A minibinder against an Agromyces nuclear transport factor 2 family protein

The target was a nuclear transport factor 2 family protein from Agromyces, or possibly one domain of it.

Target sequence: MNRNSTTSEHPVVAKAMEAMAAHDARSLAALFADLGSVEDENERHIGARAIRRWFAATPPIEHELLREYAFGPEVELVARAHGDYPQSPLSFRYRFTIDGERIRTLRISLL

The site lay mainly on the target's β-strands, along the stretch from E64 to R80 and at R93 and R95, with a margin near the N-terminus. A 65-residue minibinder was modelled against it.

Starting binder sequence: SAEPPEVTFRIVGPPKNLKERIQMVREMIELMERALKQGPSPETEEQLEELRAELAELLEEARAQ

Predicted complex (target, then binder):
């Protein structure tokens, strides 16, 4: 009963979610294309160093994948996030734009 | 020569109640609308029409509660 399919069917997205679950900023940033970016809380973090800094400042969050959508180069996850913040759990939308085997952009927004 | 992109949905955690089902259907509608802005697709238009009909039914059910 502990086995589930909480992993994205797109390999680079699955690796990103694994890096986030491990709170591994270096592994996460390495998945992005050159000058790739994360947009979170209306701030954009461009490039590996900025992405590492951004994620290192993010508290550990446990994700429960609910839905995965795909269209062209876009993969969108909706996940329930459990973390150390007052409104936990909240549902977030993770919108990845894929470029080959790398992430070009990740946009995170609250549902 | 290039194939049009397909829209796919995968439900990992099924909705547990009416509110969650409404949210899921809204998400699907938004995705279909984005896809149509990038190009016409009769298949996507048909799916969108079906989703809009489902949303209307779910909203009516929510009002009855």
């Amino acid at each position: 009963m502990n086995r589930n399919s909480t992993t994205s069917e797109h390999p680079v997205v699955a690796k990103a979610m694994e890096a986030m679950a491990a709170h591994d900023a270096r592994s996460l940033a390495a998945l992005f294309a050159d000058l790739g970016s994360v947009e979170d809380e209306n701030e954009r973090h461009i490039g590996a160093r900025a992405i590492r800094r951004w994620f290192a400042a993010t508290p550990p969050i446990e994700h429960e994948l609910l839905r995965e959508y795909a269209f062209g180069p876009e993969v969108e996850l909706v996940a329930r996030a459990h973390g150390d913040y007052p409104q936990s759990p909240l549902s977030f939308r993770y919108r990845f734009t894929i470029d080959g085997e790398r992430i070009r952009t990740l946009r995170i927004s609250l549902l | 020569s290039a194939e049009p992109p397909e829209v796919t949905f995968r439900i990992v955690g099924p909705p547990k109640n009416l509110k969650e089902r409404i949210q899921m259907v809204r998400e699907m509608i938004e995705l279909m609308e984005r896809a149509l802005k990038q190009g016409p697709s009769p298949e996507t238009e048909e799916q969108l029409e079906e989703l809009r009909a489902e949303l209307a039914e779910l909203l009516e059910e929510a009002r009855a509660q």

The binder's strand paired with the target's backbone between L66 and A70, and its first helix lay across the neighbouring side chains. All structures and outcomes here were computed, with binding inferred from models of the complex rather than measured. Each mutant was compared with its parent, the best design up to that point. Mutations always refer to the binder.

1. L31->E caused a large fall in predicted affinity. L31, in the first helix, had rested against target Y69, and the mutant could not be placed reliably on the target. The likely cost was that of burying a carboxylate beside an aromatic ring, close to the acidic target E76.

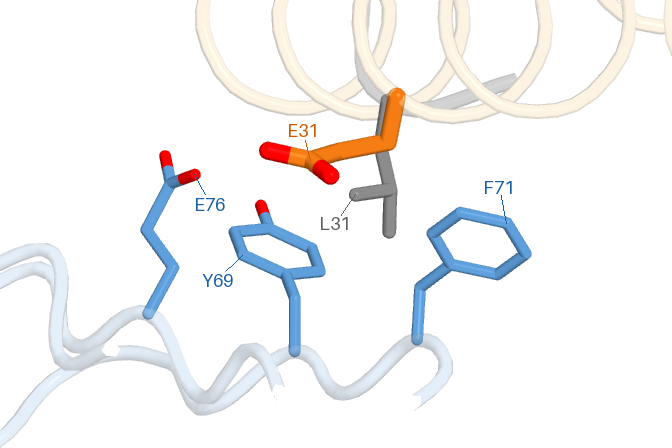
L31->E laid onto the parent's pose near target Y69, F71 and E76, with the old side chain gray, the new one orange and target residues blue. Dashes in these pictures mark polar contacts in a single prediction; the text follows the consensus of the predictions, so the two can differ.

2. A35->V was predicted to be neutral. Valine, one helical turn beyond position 31, touched target F71 as alanine had, and binder R34 also reached that ring. There seemed to be room for a slightly larger nonpolar group, but no reward for it, and alanine stayed.

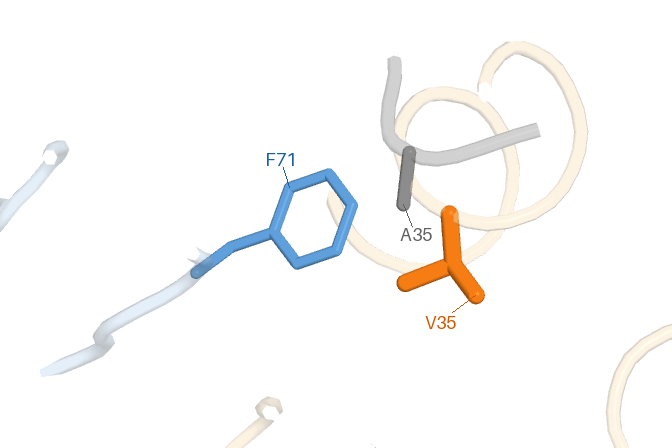
A35->V beside target F71.

3. A35->E was predicted to be severely damaging. The alanine's contact with target F71 gave way to a complex with no dependable geometry. Since valine had been accepted, the charge or greater length of glutamate probably suited this nonpolar spot poorly.

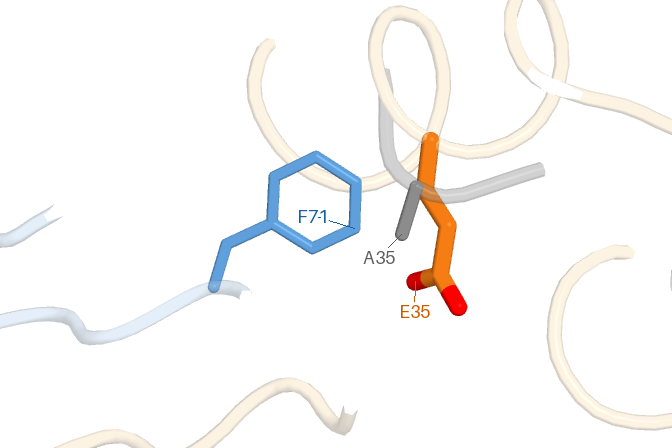
A35->E with target F71.

4. E27->F/L31->Q gave a far poorer predicted binder, with no trustworthy docking. In the parent's helix, E27 formed a salt bridge with target R67 and a hydrogen bond with target Y69, whose ring L31 also touched. Phenylalanine could supply neither polar bond, and glutamine put an amide in a nonpolar contact. Either change could have been responsible.

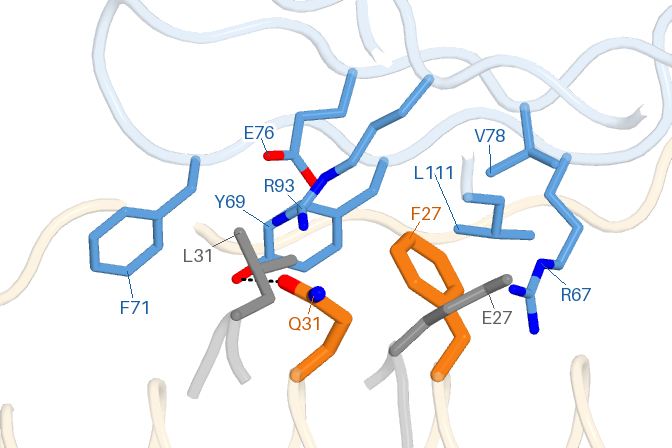
E27->F/L31->Q among target R67, Y69, F71, E76 and R93.

5. E6->K/M28->Q raised predicted affinity and became the parent. Loop position 6 only grazed target A70 and F71 before and after, while Q28 in the helix lay against target Y69 as methionine had. The contacts did not explain the gain, and neither mutation was tested alone.

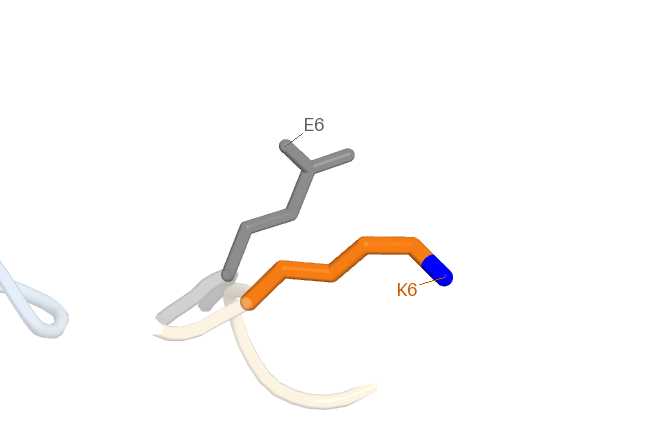
E6->K, with no target residue near enough to draw.

6. E3->P left predicted affinity essentially unchanged and was not retained. Neither residue made a lasting contact with the target from this N-terminal loop position, so charge and backbone flexibility there appeared to matter little.

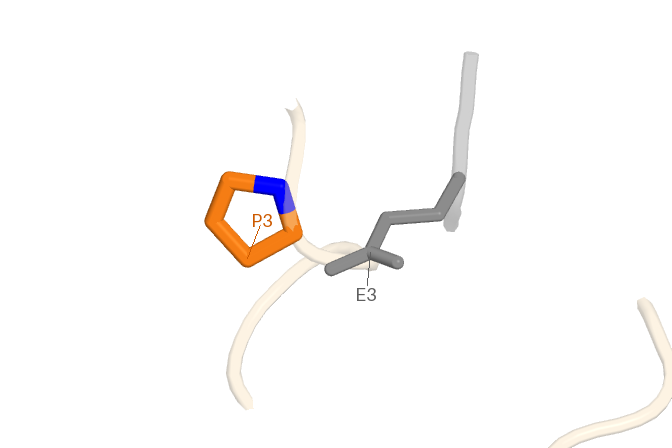
E3->P, with the parent laid onto the mutant's pose and no target residue within drawing range.

7. L31->V was predicted to be beneficial and was carried forward. Leucine had contacted target Y69, whereas valine contacted both Y69 and F71. The shorter, branched side chain may have let the helix settle against both rings while keeping the nonpolar character that glutamate and glutamine lacked.

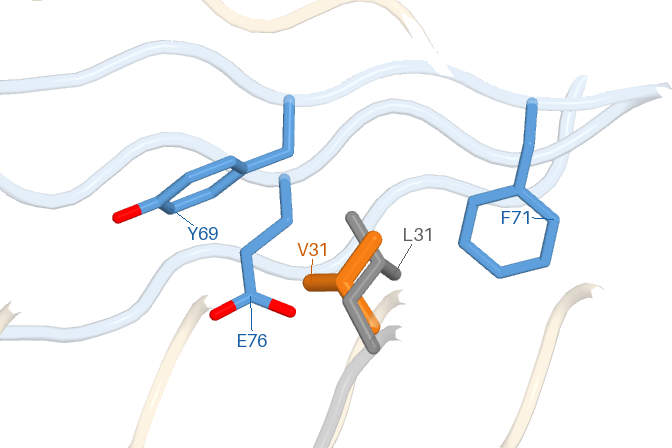
L31->V with target Y69, F71 and E76.

8. R21->E was expected to reduce affinity. Neither side chain at this helical position engaged the target steadily, and the only new contact was between binder Q23 and target L111. Direct contacts therefore did not account for the loss, although the charge reversal might have disturbed the binder's own fold.

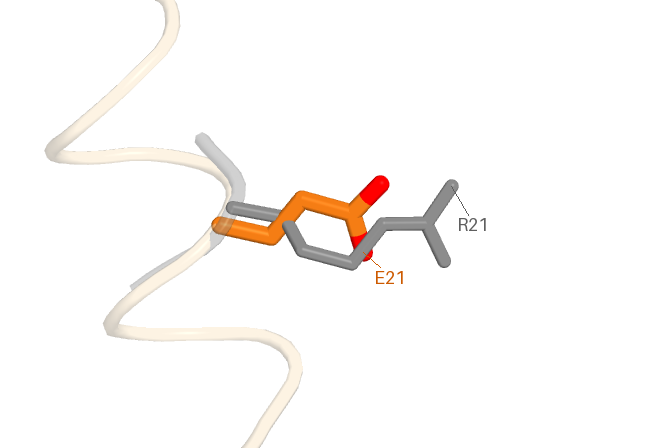
R21->E, with no target residue close enough to show.

9. E20->D/E30->K/R34->L/A35->G was predicted to be strongly deleterious, and the binding mode became uncertain. In the parent's helix, E20 had paired with target R80, E30 with target R93, and R34 with target E74 and E76, while R34 and A35 both touched target F71. The mutations shortened one acid, reversed another, removed the arginine's charge and introduced a helix-weakening glycine. Their separate effects could not be resolved.

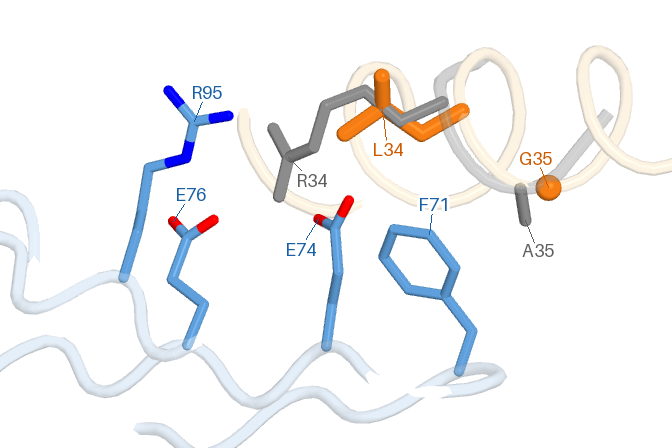
R34->L/A35->G laid onto the parent's pose near target F71, E74, E76 and R95.

10. With R10->Q, predicted affinity fell sharply. From the binder's strand, R10 had formed salt bridges with target E9 and E68 and a hydrogen bond to the backbone of target T7. Glutamine still touched E9 and kept the backbone pairing with E68, but lost those polar side-chain bonds, and binder R34 also lost its bridge to target E74. This acidic patch appeared to need a positive charge.

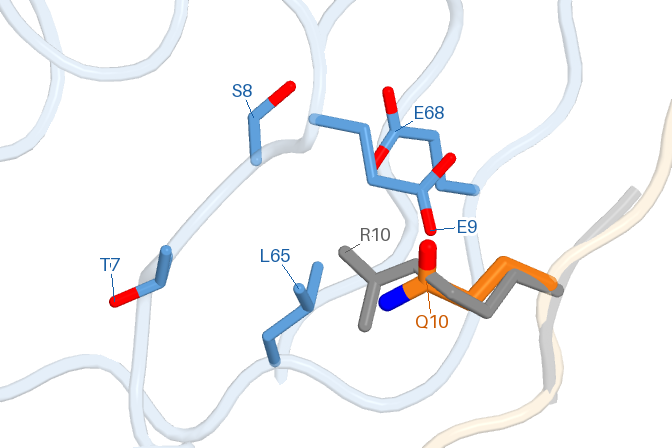
R10->Q with target T7, S8, E9, L65 and E68.

11. A2->P/G13->E/M24->V/Q47->R was expected to enhance affinity and became the parent. In the loop after the strand, E13 kept glycine's backbone hydrogen bond to target L66 and added a side-chain contact with it. It also formed a salt bridge with target R80, which binder E20 relinquished, though it sat near the like-charged target E64. V24 touched target R67 as methionine had, binder Q23 reached target L111, and positions 2 and 47 made no steady contact. E13 was a plausible contributor, but was not tested in isolation.

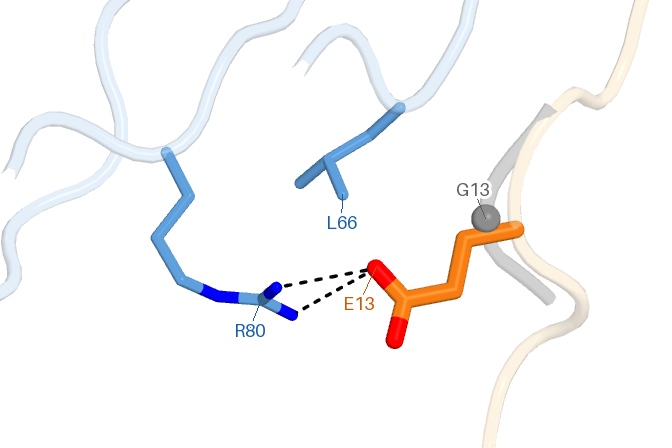
G13->E with target L66 and R80.

12. M32->L produced a better predicted binder and was kept. Neither residue at this position in the first helix held a contact with the target, although binder P5 gained one with target F71. The benefit was presumably indirect, perhaps through better packing within the binder.

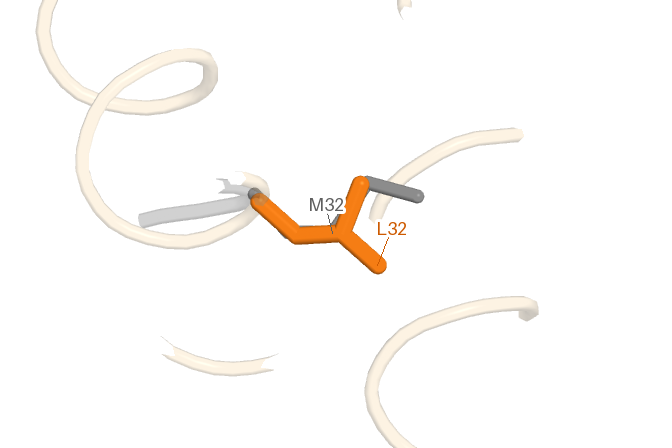
M32->L, with no target residue near enough to appear.

13. P5->Q was predicted to be tolerated, without improving on the parent. Proline in the N-terminal loop had leaned on target F71, whereas glutamine only brushed F71 and G72. Elsewhere, binder E27 reached target L111 and binder R34 no longer lay near the like-charged target R93. The proline contact seemed dispensable, or was offset by these shifts.

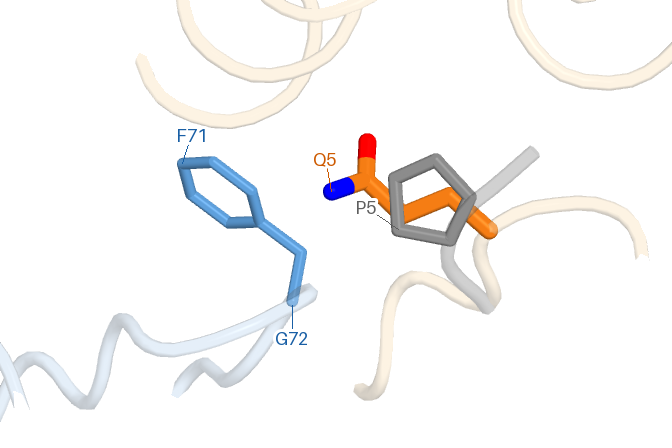
P5->Q beside target F71 and G72.

14. K6->Y/I11->W was expected to reduce affinity greatly. Y6 remained marginal to the interface, and W11 in the strand touched target R67 as isoleucine had. However, binder E13 lost its backbone hydrogen bond and side-chain contact with target L66, and binder E27 lost its packing against R67. New bonds from binder V12 to target N4 and from binder E20 to R67 did not compensate. The bulky indole may have pried open the end of the strand pairing, though a role for Y6 was not excluded.

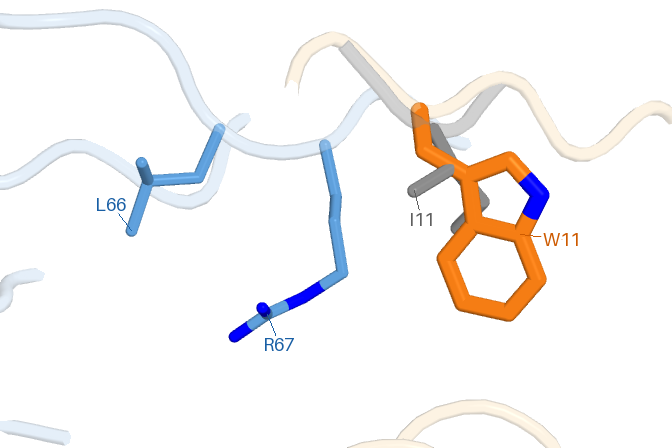
I11->W with target L66 and R67.

15. R10->Y/E13->R lowered predicted affinity. Tyrosine kept the backbone pairing with target E68 and lay against that residue, but lost arginine's salt bridges to target E9 and E68 and its hydrogen bonds to the backbone of target S5 and T7. R13 exchanged a bridge with target R80 for one with target E64, and binder E20 gained one with target R67. In light of R10->Q, the missing charge at position 10 was the likelier cause.

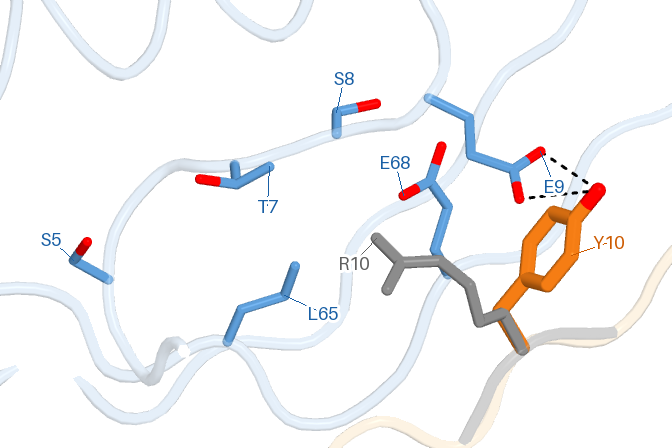
R10->Y with target S5, T7, E9 and E68.

16. E30->Q made no appreciable difference to predicted affinity and was not adopted. The salt bridge from the helix to target R93 dwindled to a glancing contact. That ion pair apparently contributed little, as is common when hydration competes for the charges.

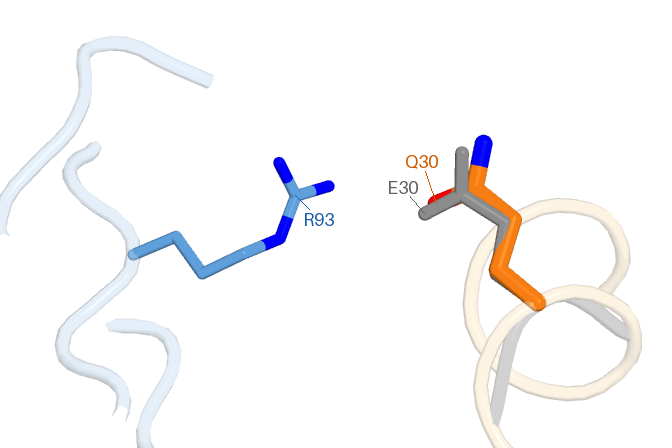
E30->Q beside target R93.

17. F9->L was predicted to be neutral, so the parent stood. Leucine preserved the strand's contact with target Y69, although binder P5 lost touch with target F71 and binder I11 with target R67. An aliphatic side chain seemed to serve about as well as an aromatic one.

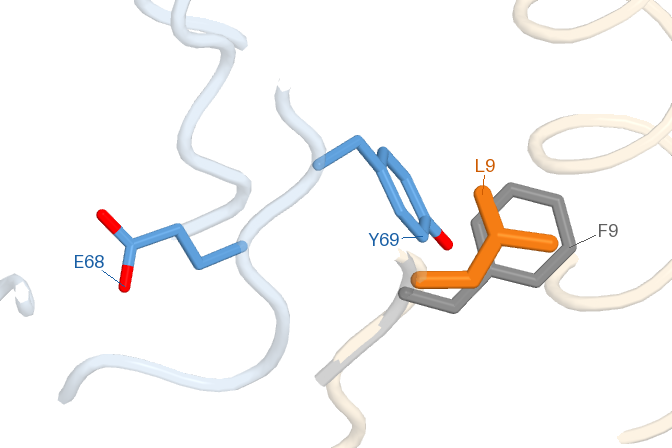
F9->L with target E68 and Y69.

The best design was mutant 12, a far better predicted binder than the starting design, with a confidently modelled interface. It carried A2->P/E6->K/G13->E/M24->V/M28->Q/L31->V/M32->L/Q47->R.

Final binder sequence: SPEPPKVTFRIVEPPKNLKERIQVVREQIEVLERALKQGPSPETEERLEELRAELAELLEEARAQ

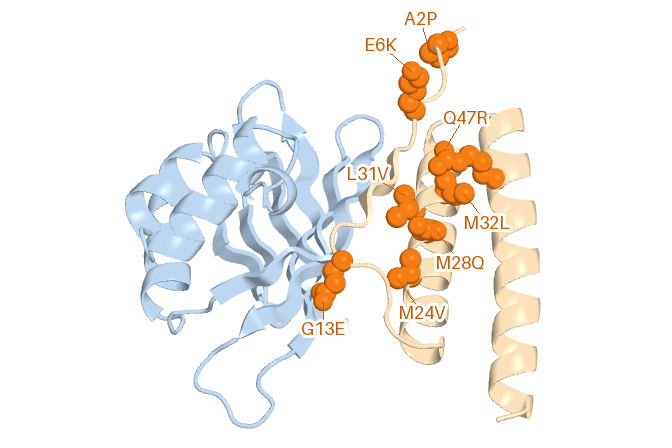
The final complex, with the target pale blue, the binder pale orange and side chains that differ from the start as orange spheres.

Overall, the predictions favored a binder that paired its backbone with target L66, E68 and A70 through positions 8, 10, 12 and 13, and presented arginine at position 10 to target E9 and E68. Target Y69 and F71 were best covered with modest nonpolar side chains: valine at binder position 31, alanine or valine at 35, and phenylalanine or leucine at 9. Leucine at 32 and arginine at 21 were preferred despite making no steady target contact. The best design also paired binder E13, E27 and R34 with target R80, R67 and E76, respectively, though their individual worth was not established. Binder positions 3, 5 and 30 accepted the substitutions tried. The predictions argued against glutamate at 31 or 35, against losing the positive charge at 10 and, less certainly, against a bulky ring at 11.